Designing a minibinder for an archaeal ribonucleoprotein

A phenylalanine on a short stretch of helix is the landmark of this site, with strands and loops bearing charged and hydrophobic side chains nearby. The target is a ribonucleoprotein from a Desulfurococcaceae archaeon, possibly a single domain of it. Every structure and effect described here comes from a predictive model, and no binding was measured.

Target sequence: MGDSVSEATRRLRQELYSLLDRVVVIRLSDGSRYEGKLKGIDVDGLTLHAVLEDVRDSSGNEIPKVFISGSRISEIILKEKAVFNAKEFAAYVVDRLKVRPDAVKIDEILNAVRFLDRYVVSEKGVEGSGPFAEKLYSVWQEYMESKSKPRTSVS

Starting binder, 90 residues: SVEALRELNRLLRDPRISPAAKIRAIEAILRQGARDIAAGESALDNPEDMVDVVADMASDFFRRNGDDPRARRRINRRLRRLRRQIARQQ

Co-folded model of the target and the binder:
Amino acid sequence: MGDSVSEATRRLRQELYSLLDRVVVIRLSDGSRYEGKLKGIDVDGLTLHAVLEDVRDSSGNEIPKVFISGSRISEIILKEKAVFNAKEFAAYVVDRLKVRPDAVKIDEILNAVRFLDRYVVSEKGVEGSGPFAEKLYSVWQEYMESKSKPRTSVS
Amino acid sequence: SVEALRELNRLLRDPRISPAAKIRAIEAILRQGARDIAAGESALDNPEDMVDVVADMASDFFRRNGDDPRARRRINRRLRRLRRQIARQQ
Repeated sequence: MGDSVSEATRRLRQELYSLLDRVVVIRLSDGSRYEGKLKGIDVDGLTLHAVLEDVRDSSGNEIPKVFISGSRISEIILKEKAVFNAKEFAAYVVDRLKVRPDAVKIDEILNAVRFLDRYVVSEKGVEGSGPFAEKLYSVWQEYMESKSKPRTSVS
Repeated sequence: SVEALRELNRLLRDPRISPAAKIRAIEAILRQGARDIAAGESALDNPEDMVDVVADMASDFFRRNGDDPRARRRINRRLRRLRRQIARQQ
């Protein structure tokens, strides 16, 4: 039995699970499209039967929920871009943890935040170890969750 | 200060610096930390975070370099003393 086939299937499942609760565009074999929040997808069976909520079809109709047969799916496109922004996170964490601003350096090219040239925070999480790294990871999770939901508040 | 912590991190990674000098640098930062905490100050505004960062640096140092049990015990005693000092002042 090929372990490489099992690995590829596991990776595909992981990527598909990462789309849950995010806005996707599903394109069907007939060229039609549905855009909405992915609330379910049959990953374990790989049938890819999917359910979307708060959907807009290609004609602009608003549909509360749609179930799509996986056999008709041509593409699943993540609509949202990566949400981590290093400059934004740097301001967030300085306020959240009360760290001194000069402890933080922003690497805009790598889209990362560095603490004391020792800990690195990016879209992938936190690089570093120890209790402070764990604290940074908790703040990163909180920040990323806030970026996955529509903002309704204003200052 | 934040710059002192950055310099300690850089110094500990510099292979040209002797292990003895690195140990002295860790202890100097811990002594200054004790004075700063007594004055109501800290490099990271949260003194527990400063202690955690220095402890991690020291742990990495002893892992990478040859073991010095006496220095490790001295540094661990200073770290424990700092944590108790912080708890008393909060």

The binder faces the target with helix 1, helix 3 and the loop leading into helix 3. Each variant is made from the running best and compared with it. Substitutions are always in the binder.

What does D49K, in helix 3, do to the starting design? Prediction: it scores far below the start. Binder D49 packs against target F132 and K135 and forms a salt bridge with K135. With lysine there, the model cannot place the binder reliably, plausibly because attraction to K135 becomes repulsion.

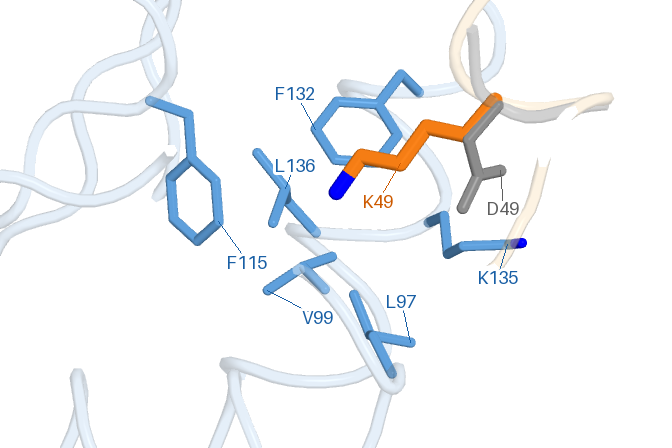
D49K on the earlier pose near target F132 and K135, with the old side chain gray, the new one orange and target residues blue. These views use one predicted model apiece and draw its polar contacts as dashes; only those that persist from model to model count as bonds in the text.

How does N9H, in helix 1, compare? Prediction: it is about level, and is not kept. Histidine preserves the asparagine's hydrogen bond to the target's D117 backbone and trades the one to R118 for packing on both residues. Binder R13 loses its own bond to D117, and overall the changes seem to cancel.

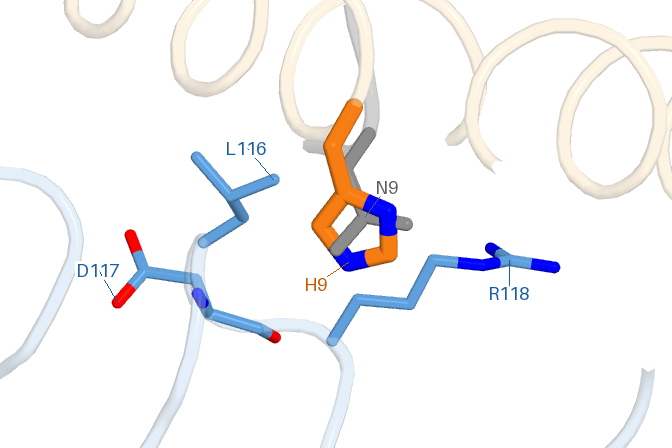
N9H beside target L116, D117 and R118.

What happens when R6H in helix 1 is combined with D52R and V53R in helix 3? Prediction: the variant is far less likely to bind, by the model. No dependable pose remains. Originally, R6 forms a salt bridge with target D117, D52 rests on P131, and V53 lies against L116, Y119 and F132. A charge among those hydrophobic side chains looks costly, but the three effects cannot be separated.

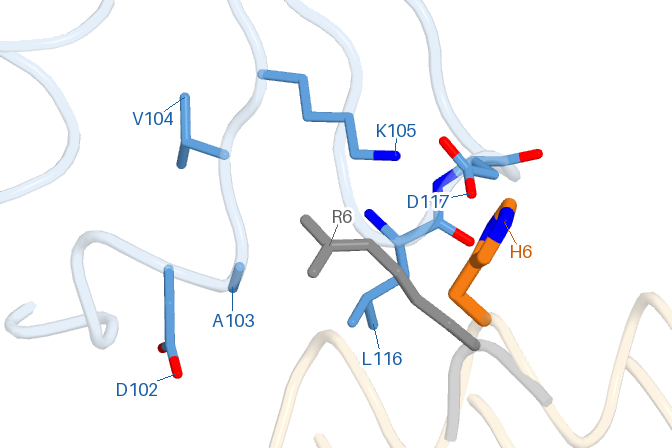
R6H on the earlier pose, near target D102, A103, K105 and D117.

And R6M, N9S and V53K together? Prediction: this set scores far below the running best. The binder's placement is again uncertain. Methionine cannot form R6's salt bridge, serine has less reach than N9, and lysine brings a charge to V53's hydrophobic seat. Any of these could contribute.

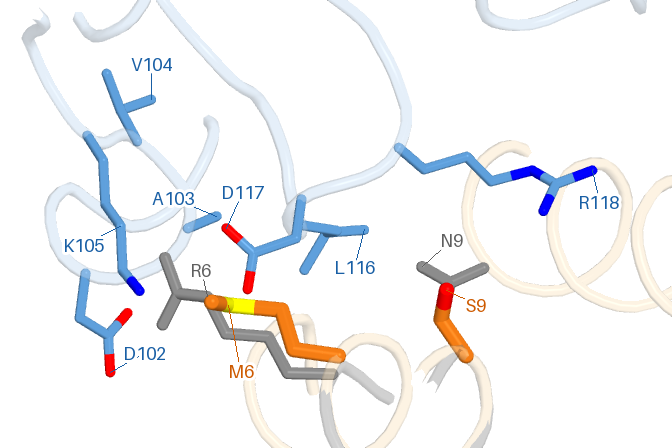
R6M and N9S on the earlier pose, near target K105, D117 and R118.

Does L44V, in the loop, make a difference? Prediction: hardly any, and leucine stays. L44 packs against target L116, whereas the shorter valine only grazes R100. That packing appears dispensable in this design.

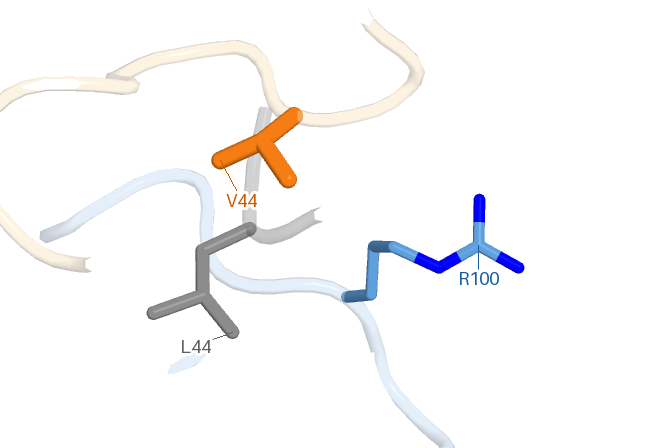
L44V near target R100, with the old binder laid onto the new pose.

How does D49R fare? Prediction: it falls far below the running best. As with lysine, the model finds no convincing arrangement to replace the one with the K135 salt bridge. Both results suggest that a long, positive side chain is unwelcome beside target F132 and K135.

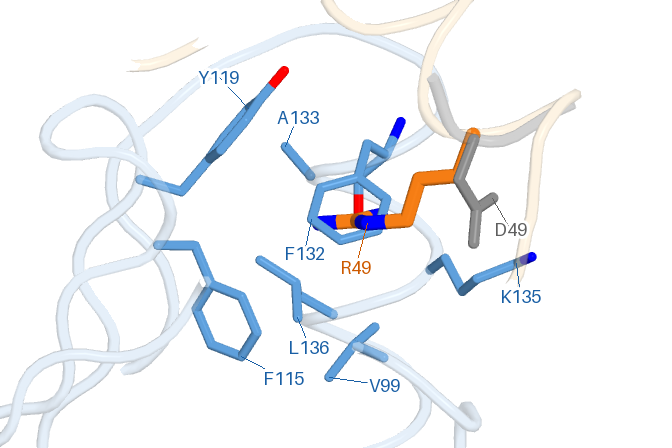
D49R on the earlier pose, near target F115, F132 and K135.

What about R6Y alone? Prediction: it scores above the start and becomes the running best. Arginine pairs with target D117 but also sits close to the positive K105. Tyrosine gives up the salt bridge, keeps the hydrogen bonds to the D102 and A103 backbone, and extends its packing to L116. Relief from repulsion and broader packing probably outweigh the lost ion pair.

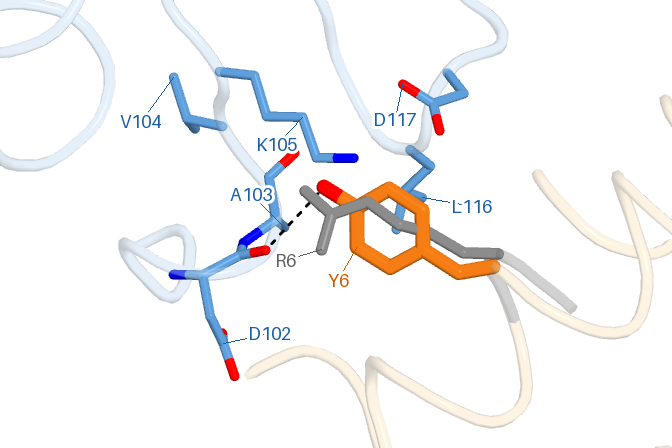
R6Y among target D102, A103, K105, L116 and D117.

With Y6 in place, what does R13H in helix 1 do? Prediction: the variant ties with the running best and is set aside. The arginine's hydrogen bond to the target's D117 backbone gives way to a faint touch on R118, so that bond seems to matter little.

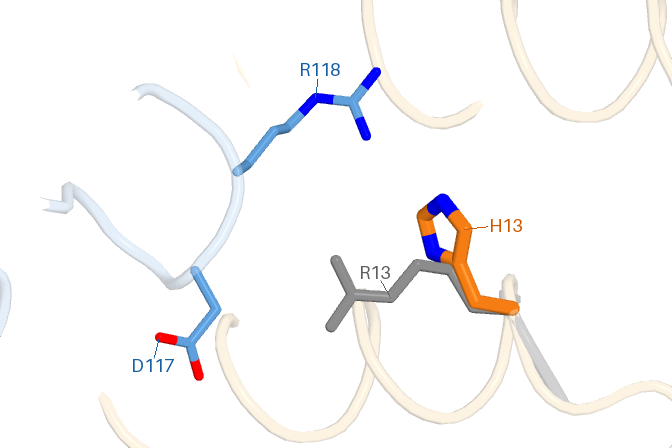
R13H near target D117 and R118.

How does the model respond to M57F in helix 3? Prediction: it rates the variant less likely to bind. Both side chains pack on target R118, and binder D60 now does too. However, binder R13 loses its bond to D117, and the backbone of binder D56 loses one to R118. The rigid ring may fit here less easily than flexible methionine.

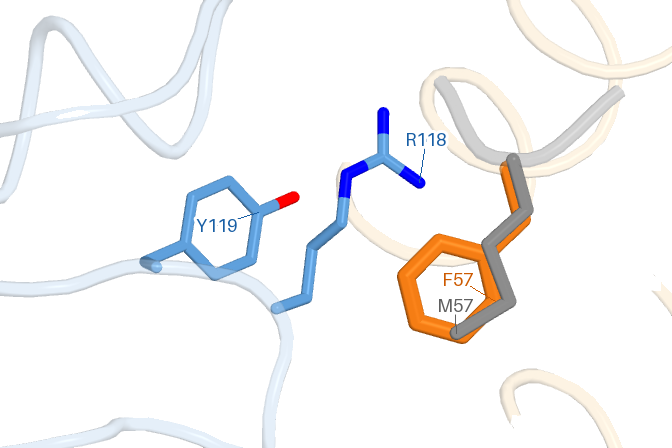
M57F beside target R118 and Y119.

What follows from V53Q by itself? Prediction: the variant scores far below the running best. Valine's packing on target L116, Y119 and F132 gives way to an unresolved pose. Even an uncharged polar side chain seems unsuited to this spot, which fits the earlier variants carrying arginine or lysine here.

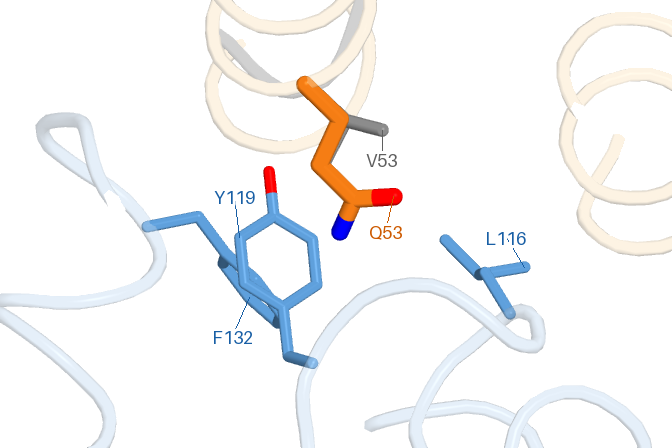
V53Q on the earlier pose, against target L116, Y119 and F132.

Where does the combination of R13K, D49V and D60N land? Prediction: far above the running best, which it replaces. V49 exchanges the K135 salt bridge for packing on target V99 and F115 while staying against F132. K13 and N60 only brush the target, giving up the bond to D117 and the salt bridge with R118, respectively.

Nearby, binder L44 gains a backbone-to-backbone hydrogen bond with target R100, binder N46 bonds to the L97 backbone, and binder D52 moves from P131 to F132. Valine settling into a hydrophobic patch is an appealing explanation, though no variant isolates it.

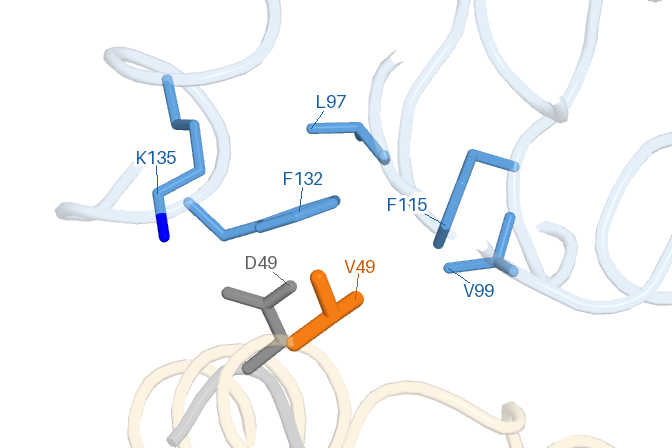
D49V among target L97, V99, F115, F132 and K135.

What is the effect of N46D in the loop? Prediction: by the model, binding becomes far less likely. Asparagine's amide can donate a hydrogen bond to the target's L97 backbone, while aspartate has no such donor and barely reaches L97 and K98. Binder L44 loses its hold on R100 and L116, and V49 leaves V99, despite a new salt bridge from binder D56 to R118. N46 appears to anchor the loop.

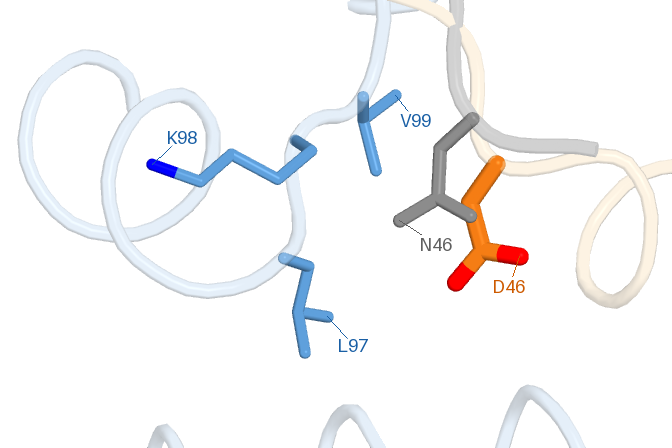
N46D near target L97, K98 and V99.

And D45G, one position earlier? Prediction: it scores above the running best and is carried forward. Aspartate packs on target R100, whereas glycine makes almost no contact. The backbones of binder S42 and A43 now hydrogen-bond to R100, so glycine may give the loop the room or flexibility to fit around that arginine.

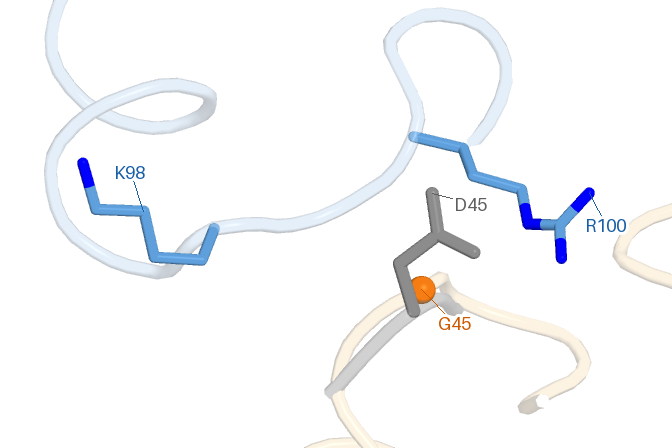
D45G near target K98 and R100.

How does L44Q fare in this loop? Prediction: it ranks below the running best. Glutamine loses both the packing on target L116 and the backbone bond with R100. Binder S42, Y6 and N9 also lose hydrogen bonds, although N46 gains contact with K98. Since valine earlier gave up L116 harmlessly, the cost may come from polarity or from disturbing loop bonds that formed later.

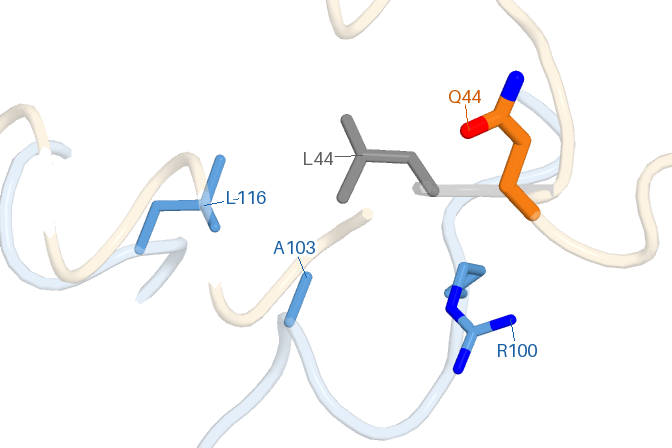
L44Q near target R100, A103 and L116.

Does L5I, in helix 1, change the outlook? Prediction: it scores about the same, and leucine is retained. Both isomers pack on target L116, which apparently accepts either shape.

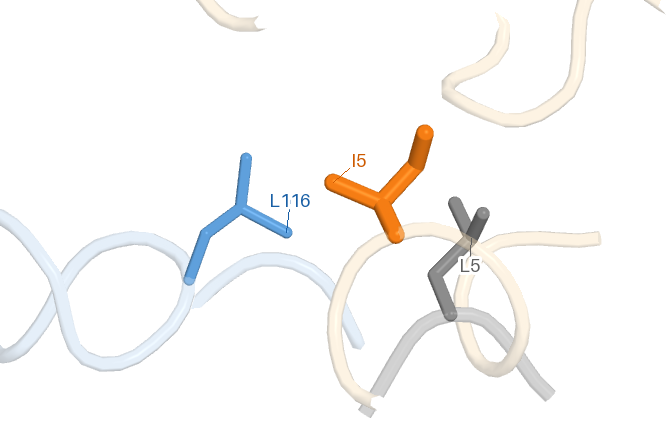
L5I against target L116.

What if L5I comes with K13R and, in helix 3, F61Q? Prediction: the variant is on a par with the running best and is not adopted. I5 still packs on target L116, R13 recovers the bond to the D117 backbone, and neither residue at binder position 61 touches the target consistently. The restored bond brings no evident benefit.

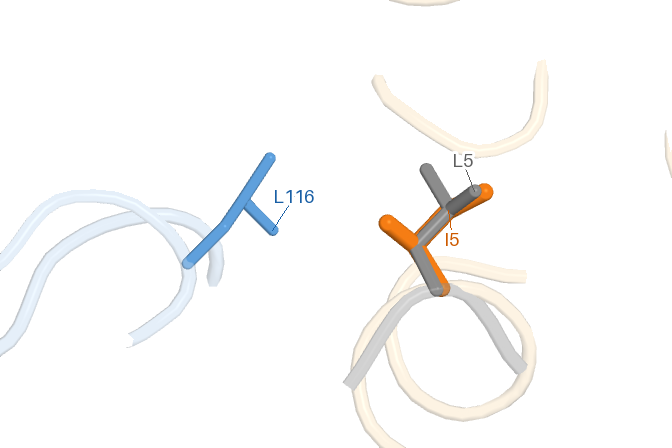
L5I, from the combined variant, beside target L116.

What do K13R, A43V in the loop and D56E in helix 3 do together? Prediction: they score far below the running best. R13 now lies near the like-charged target R118, and V43 loses alanine's backbone bond to R100. D56 hydrogen-bonds to target Y119 and the F132 backbone, but the longer glutamate shifts to S129. Binder Y6 also loses its bonds to D102 and A103. K13R was tolerated in the previous combination, which casts suspicion on the other two without singling out either.

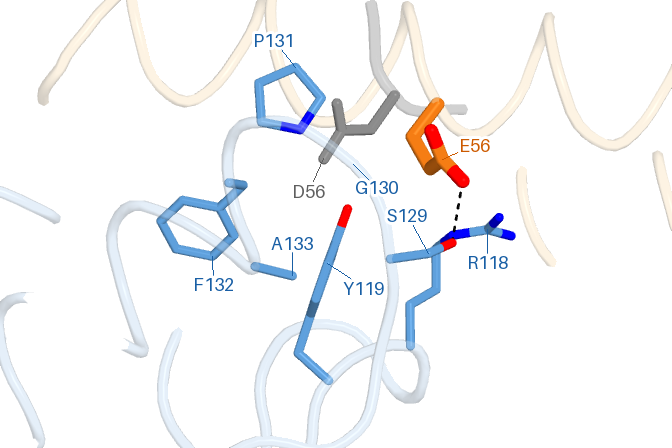
D56E among target Y119, S129, G130 and F132.

The best design overall is the D45G variant, which also carries R6Y, R13K, D49V and D60N. It scores far above the start, and its interface is predicted with confidence.

Final sequence: SVEALYELNRLLKDPRISPAAKIRAIEAILRQGARDIAAGESALGNPEVMVDVVADMASNFFRRNGDDPRARRRINRRLRRLRRQIARQQ

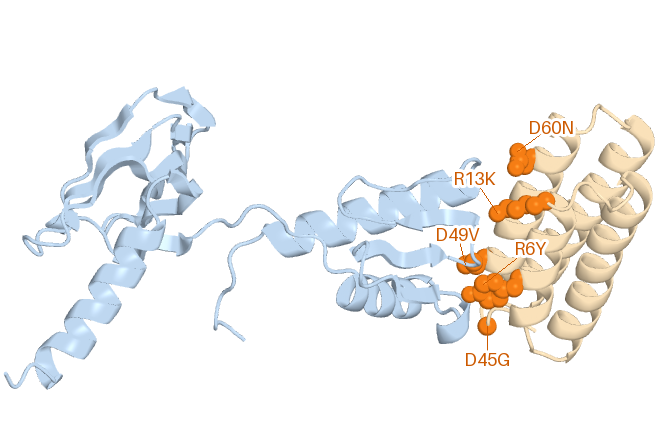
The final complex, with the target pale blue, the binder pale orange and side chains that differ from the start as orange spheres.

For this target, the predictions favor a hydrophobic center: V53 against target L116, Y119 and F132, and V49 against V99, F115 and F132, although V49 was only tested alongside other substitutions. On helix 1, they favor tyrosine at position 6, spanning target K105, L116 and D117, with leucine or isoleucine at 5 and asparagine or histidine at 9. In the loop, they favor L44, G45 and N46, with the binder's backbone bonding to target R100 and the asparagine reaching L97. The best design also keeps small A43, short acidic D56 and flexible M57, while position 13 appears permissive.

The predictions argue against a positive charge at 49, a polar side chain at 53, aspartate at 46, glutamine at 44 and phenylalanine at 57. Several starting salt bridges disappear as the design improves, so hydrophobic fit and backbone hydrogen bonds look like the better guides at this site.